# Editing an antibody Fv against a Planctomycetota beta-galactosidase C-terminal domain-containing protein

Target sequence, possibly one domain of the protein: MIEEGTWAWLEIGESDLFAGPLPESVACSAFANRELYLVLANYGQAPASVETSGKYVPVAEPSAAGATRWDLEARSLRILRRCDV

Starting Fv: VH: EVQLQESGPSLVKPSQTLSLTCSVTGDSITKVSNNWIRKFPGNKLEYMGYILVVGYALYNPSLKSRISITRDTSKNQYYLQLNSVTTEDTATYYCARGRRVYGLQYWGQGTTLTVSS VL: DVLMTQTPLSLPVSLGDQASISCRSSQSLVYSNGNNYLEWYLQKPGQSPKLLIYKASNRASGVPDRFSGSGSGTDFTLKISRVEAEDLGVYYCFQNYDFPYTFGAGTKLELK

Folding the sequences together gives this model.
Amino acid sequence: MIEEGTWAWLEIGESDLFAGPLPESVACSAFANRELYLVLANYGQAPASVETSGKYVPVAEPSAAGATRWDLEARSLRILRRCDV
Amino acid sequence: EVQLQESGPSLVKPSQTLSLTCSVTGDSITKVSNNWIRKFPGNKLEYMGYILVVGYALYNPSLKSRISITRDTSKNQYYLQLNSVTTEDTATYYCARGRRVYGLQYWGQGTTLTVSS
Amino acid sequence: DVLMTQTPLSLPVSLGDQASISCRSSQSLVYSNGNNYLEWYLQKPGQSPKLLIYKASNRASGVPDRFSGSGSGTDFTLKISRVEAEDLGVYYCFQNYDFPYTFGAGTKLELK
């Protein structure tokens, strides 16, 4: 169960969790317990890209190499976990 | 104007726990990430860790089981705890903050900790 | 961890000289957005570190234009076009690209 983040989602999108502004069609939620999770949702009709500050892996691919660039298909969602160092 | 001030003991015995406070005035600690850095004798700097705007902390693996960074948003303070100190932890400790893309713009004046019997 | 190597470790100068400090990282510091997450700090005697440069080449607020940063990827340079007495101290490069973030060993800028 992912707990809700401690911040309003609009402030999270403009926070230093991201290396630049989120595309207008993308919303983010953050959930912090023992791990930090980001939920990135693209509500738009076109693909969008997001740059995170720091490296994440998709929760669906826990053995993937950490990345900072996240491509989101139109009307899609990704759940990411912050990589521990 | 934003100001940071470290406070805590100047002398701690080996095996004890160091506890430091960073008091922030002029801005909320929830707006940017807040950081701990230390400088060893000989001028080597070490980034110890930080606490993100969402309250999640990340720690340098060199300190992993010994370090804790927490905050109290109602007091506008954040904290460093370092367990099981040794003489190798003798250093000047700084708190610092800034938006990641703009660097660490604000630093406290530093507090010197000596670990000695 | 990303290793940050500064050269030289000591840089004796006369006031008015140009000074150049090199920083090399063991990994590229370029994010996919094109930015290099490399910073320069100066610590003067008895003071806290002060941010000079962020994103390799951008001067922080209040930093004189005699300071310039350049480089990309793994090789970075800080230049001071005319050294003044207030510029003396220890210069550090710092990467905030890959955690844990790391400093170079420092370059002491000092009078001959």

The site spans the target's E14–G20 loop, a patch from A30 to L36, the E51–K55 stretch with nearby T68 and R69, and the C-terminal end from R82 to V85. Binder residues are marked HC (heavy chain) or LC (light chain) and numbered sequentially along each chain; unmarked residues are the target's.

Structures and binding changes alike are computed, not measured in the lab. Each variant is compared with the parent, the best design so far.

## 1. HC L58D and LC N33H

The HC L58D, LC N33H variant is predicted to keep its affinity. HC L58 packs against R82, whereas the aspartate only grazes D84. LC position 33 trades contact with E51 for packing and a hydrogen bond with R69. Losses and gains may cancel, and the parent stays.

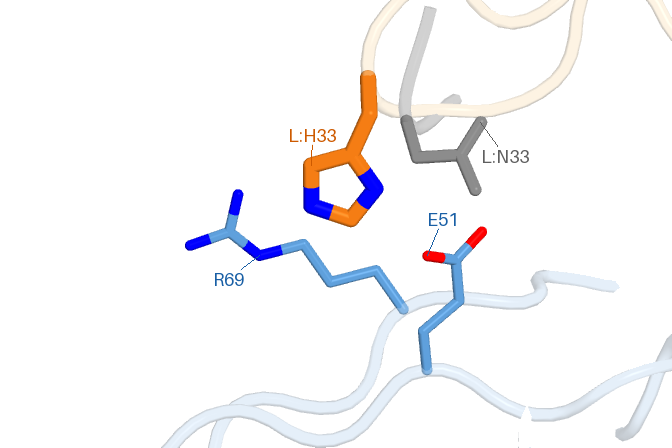
LC N33H near E51 and R69, with the old binder laid onto the new pose, the old side chain gray, the new one orange and target residues blue. Throughout, dashed lines are the polar contacts of just the one model drawn; the text follows the consensus of the predictions, so the two can differ.

## 2. HC L58Y and LC Y101M

After HC L58Y and LC Y101M, the binder is predicted to bind more loosely. Both original residues lie by R82, the leucine against it and the tyrosine just within reach. The variant cannot be placed reliably, so contacts do not explain the loss. Neither edit is kept.

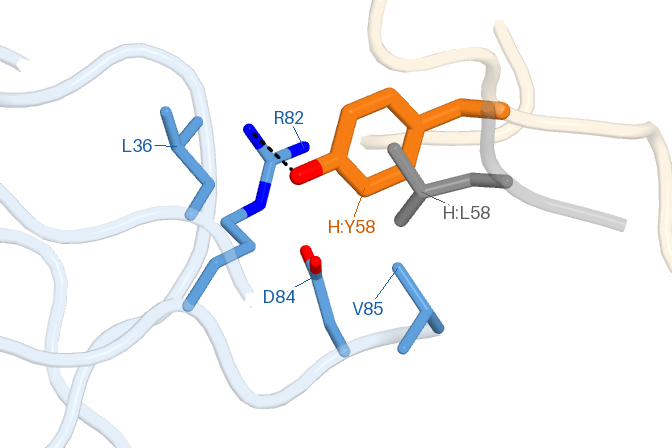
HC L58Y with target L36, R82, D84 and V85.

## 3. HC Y56N

Relative to the parent, HC Y56N is predicted to make a far poorer binder. This CDR-H2 tyrosine rests on A32, E35 and L36. The variant has no dependable pose, but a small, polar asparagine probably cannot cover the same surface. The tyrosine stays.

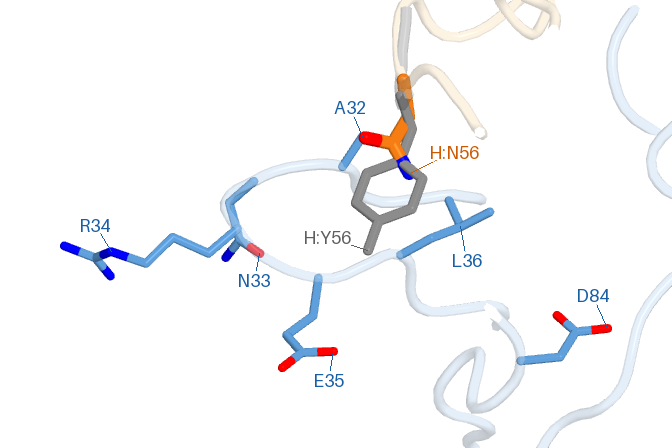
HC Y56N beside the target's A32–L36 stretch.

## 4. HC R100Q and HC V101E

The HC R100Q, V101E variant gains a great deal of predicted affinity. In CDR-H3, glutamine keeps the arginine's packing on S53 and adds a hydrogen bond, while glutamate sits against A19 as valine did. Elsewhere, HC L52 shifts from L17 to D16, and HC V53 replaces HC S33 in making a backbone hydrogen bond to D16.

The bond to S53 or the loop's reduced positive charge may help, though neither edit can be credited alone. This variant becomes the parent.

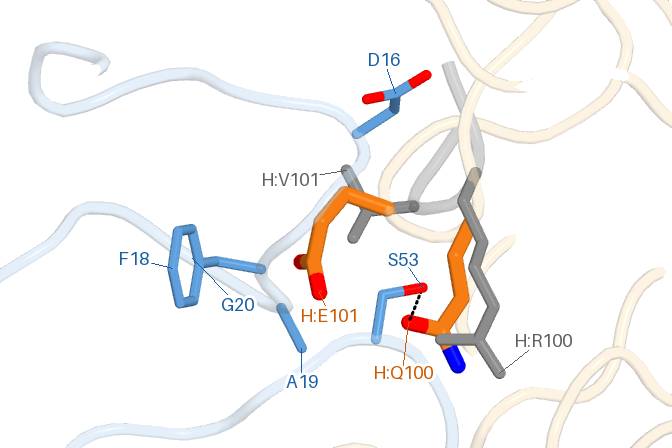
HC R100Q and V101E with target D16, F18, A19, G20 and S53.

## 5. HC L52V

After HC L52V, binding is expected to loosen. The CDR-H2 leucine contacts D16, and valine touches both D16 and L17, but HC R99 loses its packing on S15. The shorter, branched side chain may alter how the target loop sits, although the contacts give no clear cause. The edit is dropped.

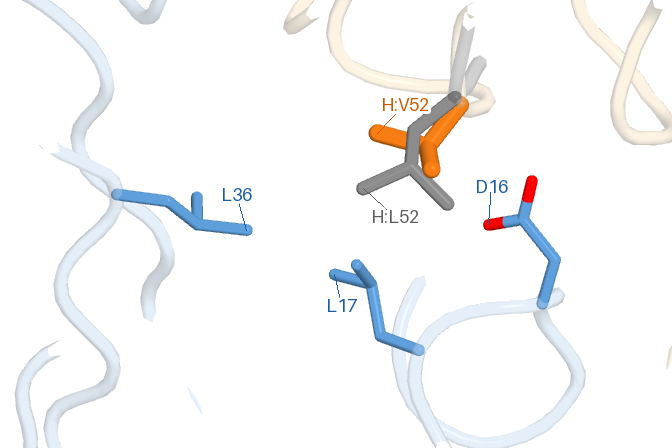
HC L52V with target D16, L17 and L36.

## 6. HC S33N and HC V54T

Against the parent, HC S33N with HC V54T gives a much poorer predicted binder. HC S33 lies at the edge of D16, and HC V54 lightly touches a largely nonpolar patch of T6, L17, A30, A32 and L36. No trustworthy pose emerges. Added bulk at the first position or polarity at the second could be responsible, and both edits are discarded.

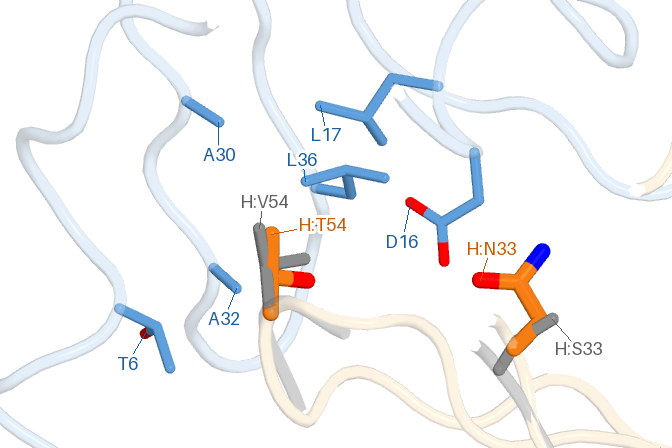
HC V54T and S33N near D16, L17 and L36, with the variant laid onto the parent's pose.

## 7. HC Y56K and LC Y31A

The HC Y56K, LC Y31A variant loses modelled affinity. Lysine keeps contact with A32 and hydrogen-bonds to the backbone of N33 and R34, but gives up E35 and L36. In CDR-L1, the tyrosine lies against A19, E51 and T68 and bonds to the G54 backbone, while alanine merely brushes E51. Losing either ring could account for the result, and the parent retains both.

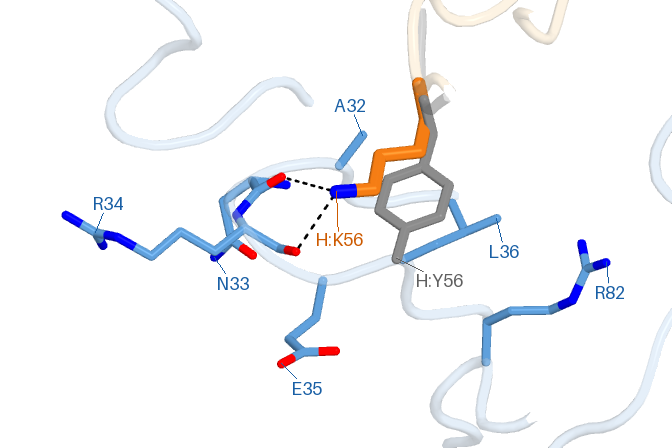
HC Y56K with the target's A32–L36 stretch and R82.

## 8. HC S33A and LC D98N

After HC S33A and LC D98N, the binder is expected to bind far more loosely. Alanine removes a hydroxyl near D16, and asparagine removes the CDR-L3 charge that forms a salt bridge with K55. The missing charge is a plausible cause, but the pose is uncertain and the edits are not separated. Neither carries forward.

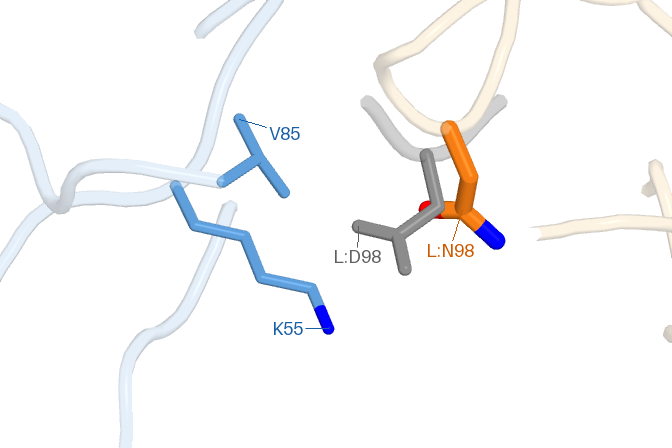
LC D98N with target K55 and V85.

## 9. HC V54S

Compared with the parent, HC V54S is computed to make a far poorer binder. The valine's contact with the patch around L17 and L36 is light, yet with serine the binder has no reliable placement. This suggests a need for a nonpolar side chain, consistent with the threonine in variant 6. Valine stays.

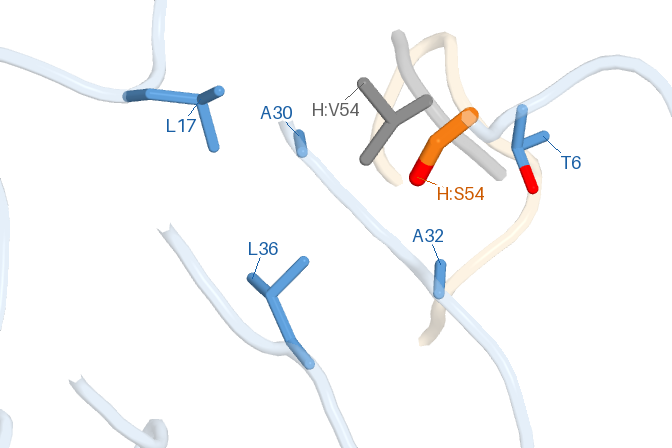
HC V54S near T6, L17, A30, A32 and L36, with the variant laid onto the parent's pose.

## 10. HC E101H

The HC E101H variant keeps about the same predicted affinity. Histidine rests on A19 as glutamate does, and also reaches S53. Nearby, HC L52 and HC V53 shift from D16 to L17. A negative charge therefore seems unnecessary at this position. The parent is unchanged.

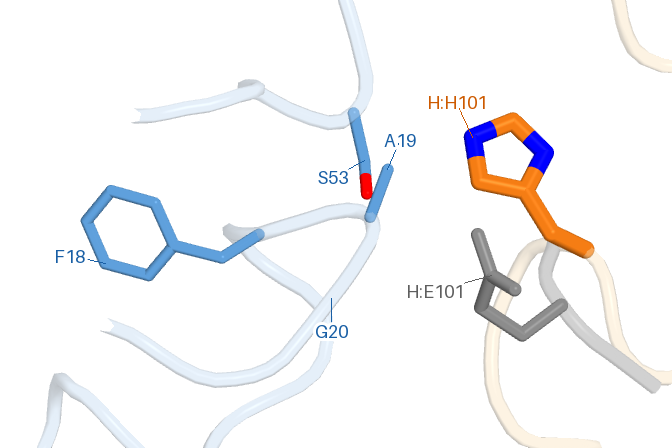
HC E101H with target F18, A19, G20 and S53.

## 11. HC L52N and LC Y31N

After HC L52N and LC Y31N, much looser binding is predicted. The HC asparagine leaves D16 and only skims L17 and L36. The LC asparagine hydrogen-bonds to E51 but lacks the tyrosine's broad packing and its bond to G54. Small polar groups apparently cannot replace the lost packing at one or both positions. Both edits are dropped.

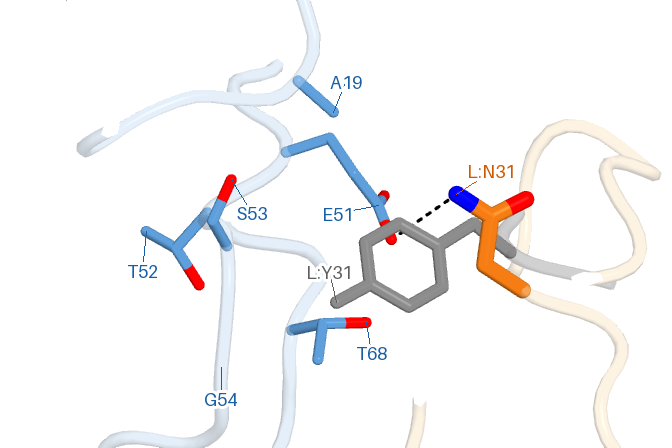
LC Y31N with target A19, E51–G54 and T68.

## 12. LC Y31R and LC S32T

Relative to the parent, LC Y31R and S32T are expected to make a poorer binder. Arginine bonds to the S53 backbone but does not reproduce the ring's contacts with A19, E51 and T68. The serine hydrogen-bonds to E51 and lies against R69, whereas threonine hardly reaches either. CDR-L1 seems to fit less closely, and the parent stands.

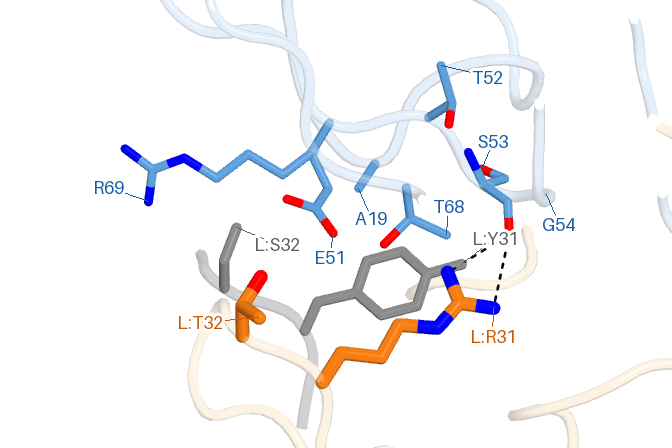
LC Y31R and S32T with target A19, E51–G54, T68 and R69.

## 13. LC Y37I

The LC Y37I variant is predicted to lose affinity. This CDR-L1 tyrosine only grazes A19, and isoleucine makes no consistent target contact. So small a change does not readily explain the loss, though the ring may support neighboring binder loops. The edit is not kept.

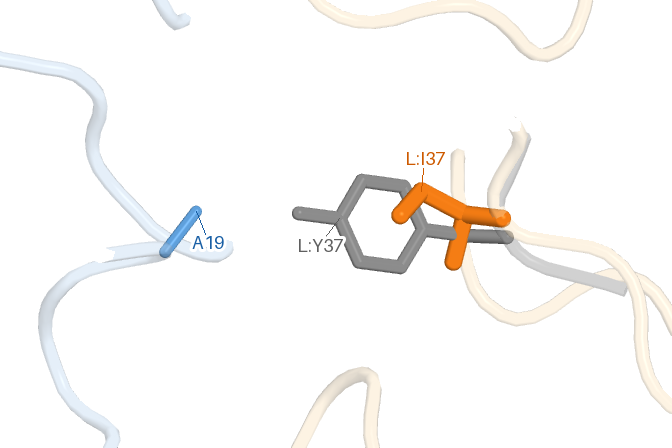
LC Y37I with target A19.

## 14. HC Y50H and HC L58E

After HC Y50H and L58E, the binder is predicted to bind tighter. In CDR-H2, histidine gives up the tyrosine's hydrogen bond to R82, while glutamate preserves the leucine's packing on R82 and adds a salt bridge. Glutamate's length may allow a pairing that the shorter aspartate of variant 1 misses, but neither edit is tested alone. Both pass into the new parent.

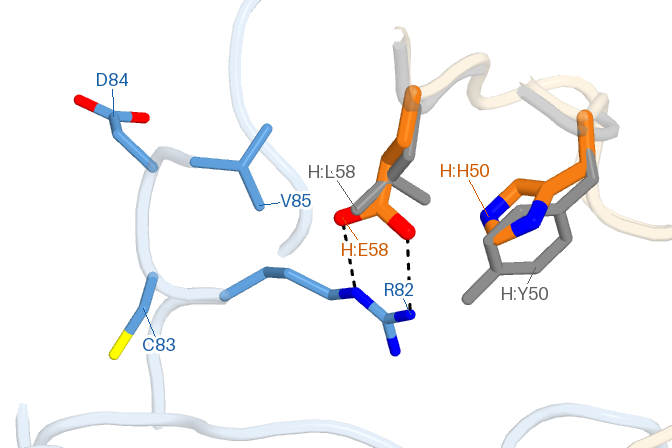
HC L58E and Y50H with the target's R82–V85 segment.

## 15. LC F99T

Against the parent, LC F99T gives an equivalent binder in the prediction. Phenylalanine and threonine both sit against V85, so this CDR-L3 contact does not appear to need a ring. The parent keeps phenylalanine.

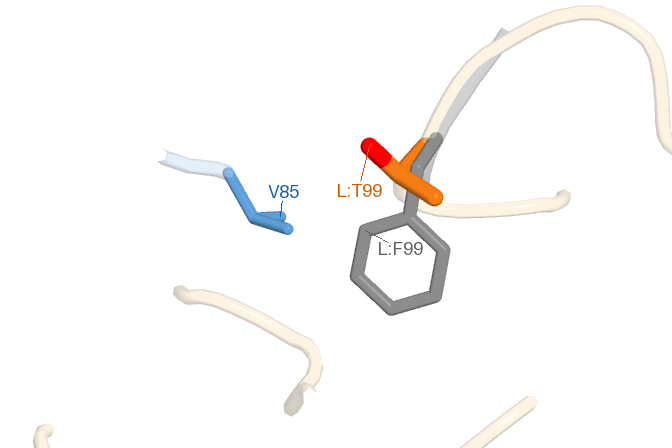
LC F99T with target V85.

## 16. HC V53Y

The HC V53Y variant gains computed affinity. This CDR-H2 position keeps its backbone hydrogen bond to D16 but no longer packs against it, and HC Y56 loses contact with A32. Meanwhile, HC K31 in CDR-H1 settles against E11 and S15 and forms a backbone-to-backbone hydrogen bond with D16. The benefit may thus be indirect, through the seating of CDR-H1. The edit is kept.

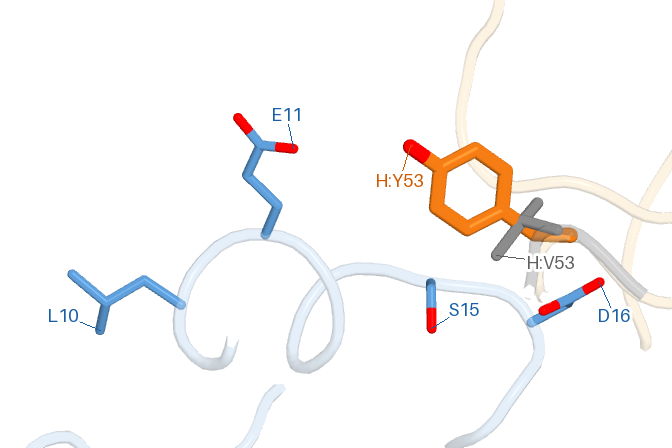
HC V53Y with target L10, E11, S15 and D16.

## The best design and what the target favors

Variant 16 is the best overall and is predicted to bind far better than the start, with a confidently modelled interface. It carries HC Y50H, V53Y, L58E, R100Q and V101E, and its LC is unchanged.

Final sequence: VH: EVQLQESGPSLVKPSQTLSLTCSVTGDSITKVSNNWIRKFPGNKLEYMGHILYVGYAEYNPSLKSRISITRDTSKNQYYLQLNSVTTEDTATYYCARGRQEYGLQYWGQGTTLTVSS VL: DVLMTQTPLSLPVSLGDQASISCRSSQSLVYSNGNNYLEWYLQKPGQSPKLLIYKASNRASGVPDRFSGSGSGTDFTLKISRVEAEDLGVYYCFQNYDFPYTFGAGTKLELK

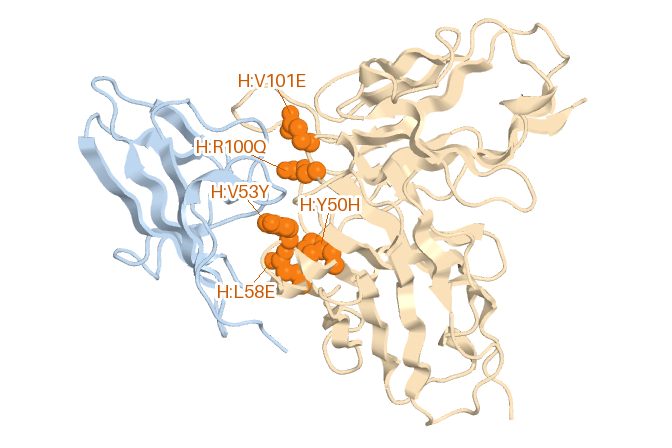
The whole final complex, with the target pale blue, the binder pale orange and side chains that differ from the start as orange spheres.

The predictions favor a binder that holds the target's E14–G20 loop through hydrogen bonds involving backbone atoms, here from HC K31, S33, Y53, R99 and E101. Beside that loop, they favor leucine at HC 52, tyrosine at HC 53, a nonpolar HC 54 against L17 and L36, and an aromatic HC 56 over E35 and L36.

Around E51–G54, the preferred designs combine the ring of LC Y31 with hydrogen bonds from LC S32 and HC Q100. The target's R82 and K55 are met by acidic partners: HC E58, accompanied by HC H50, and LC D98.

HC 101 tolerates histidine and LC 99 tolerates threonine. The predictions argue against small polar residues at HC 54 or 56, shortening HC L52 to valine, and replacing LC Y37 with isoleucine. Removing the LC Y31 ring or the LC D98 charge, or changing HC S33, also looks unfavorable, though that evidence comes only from paired edits.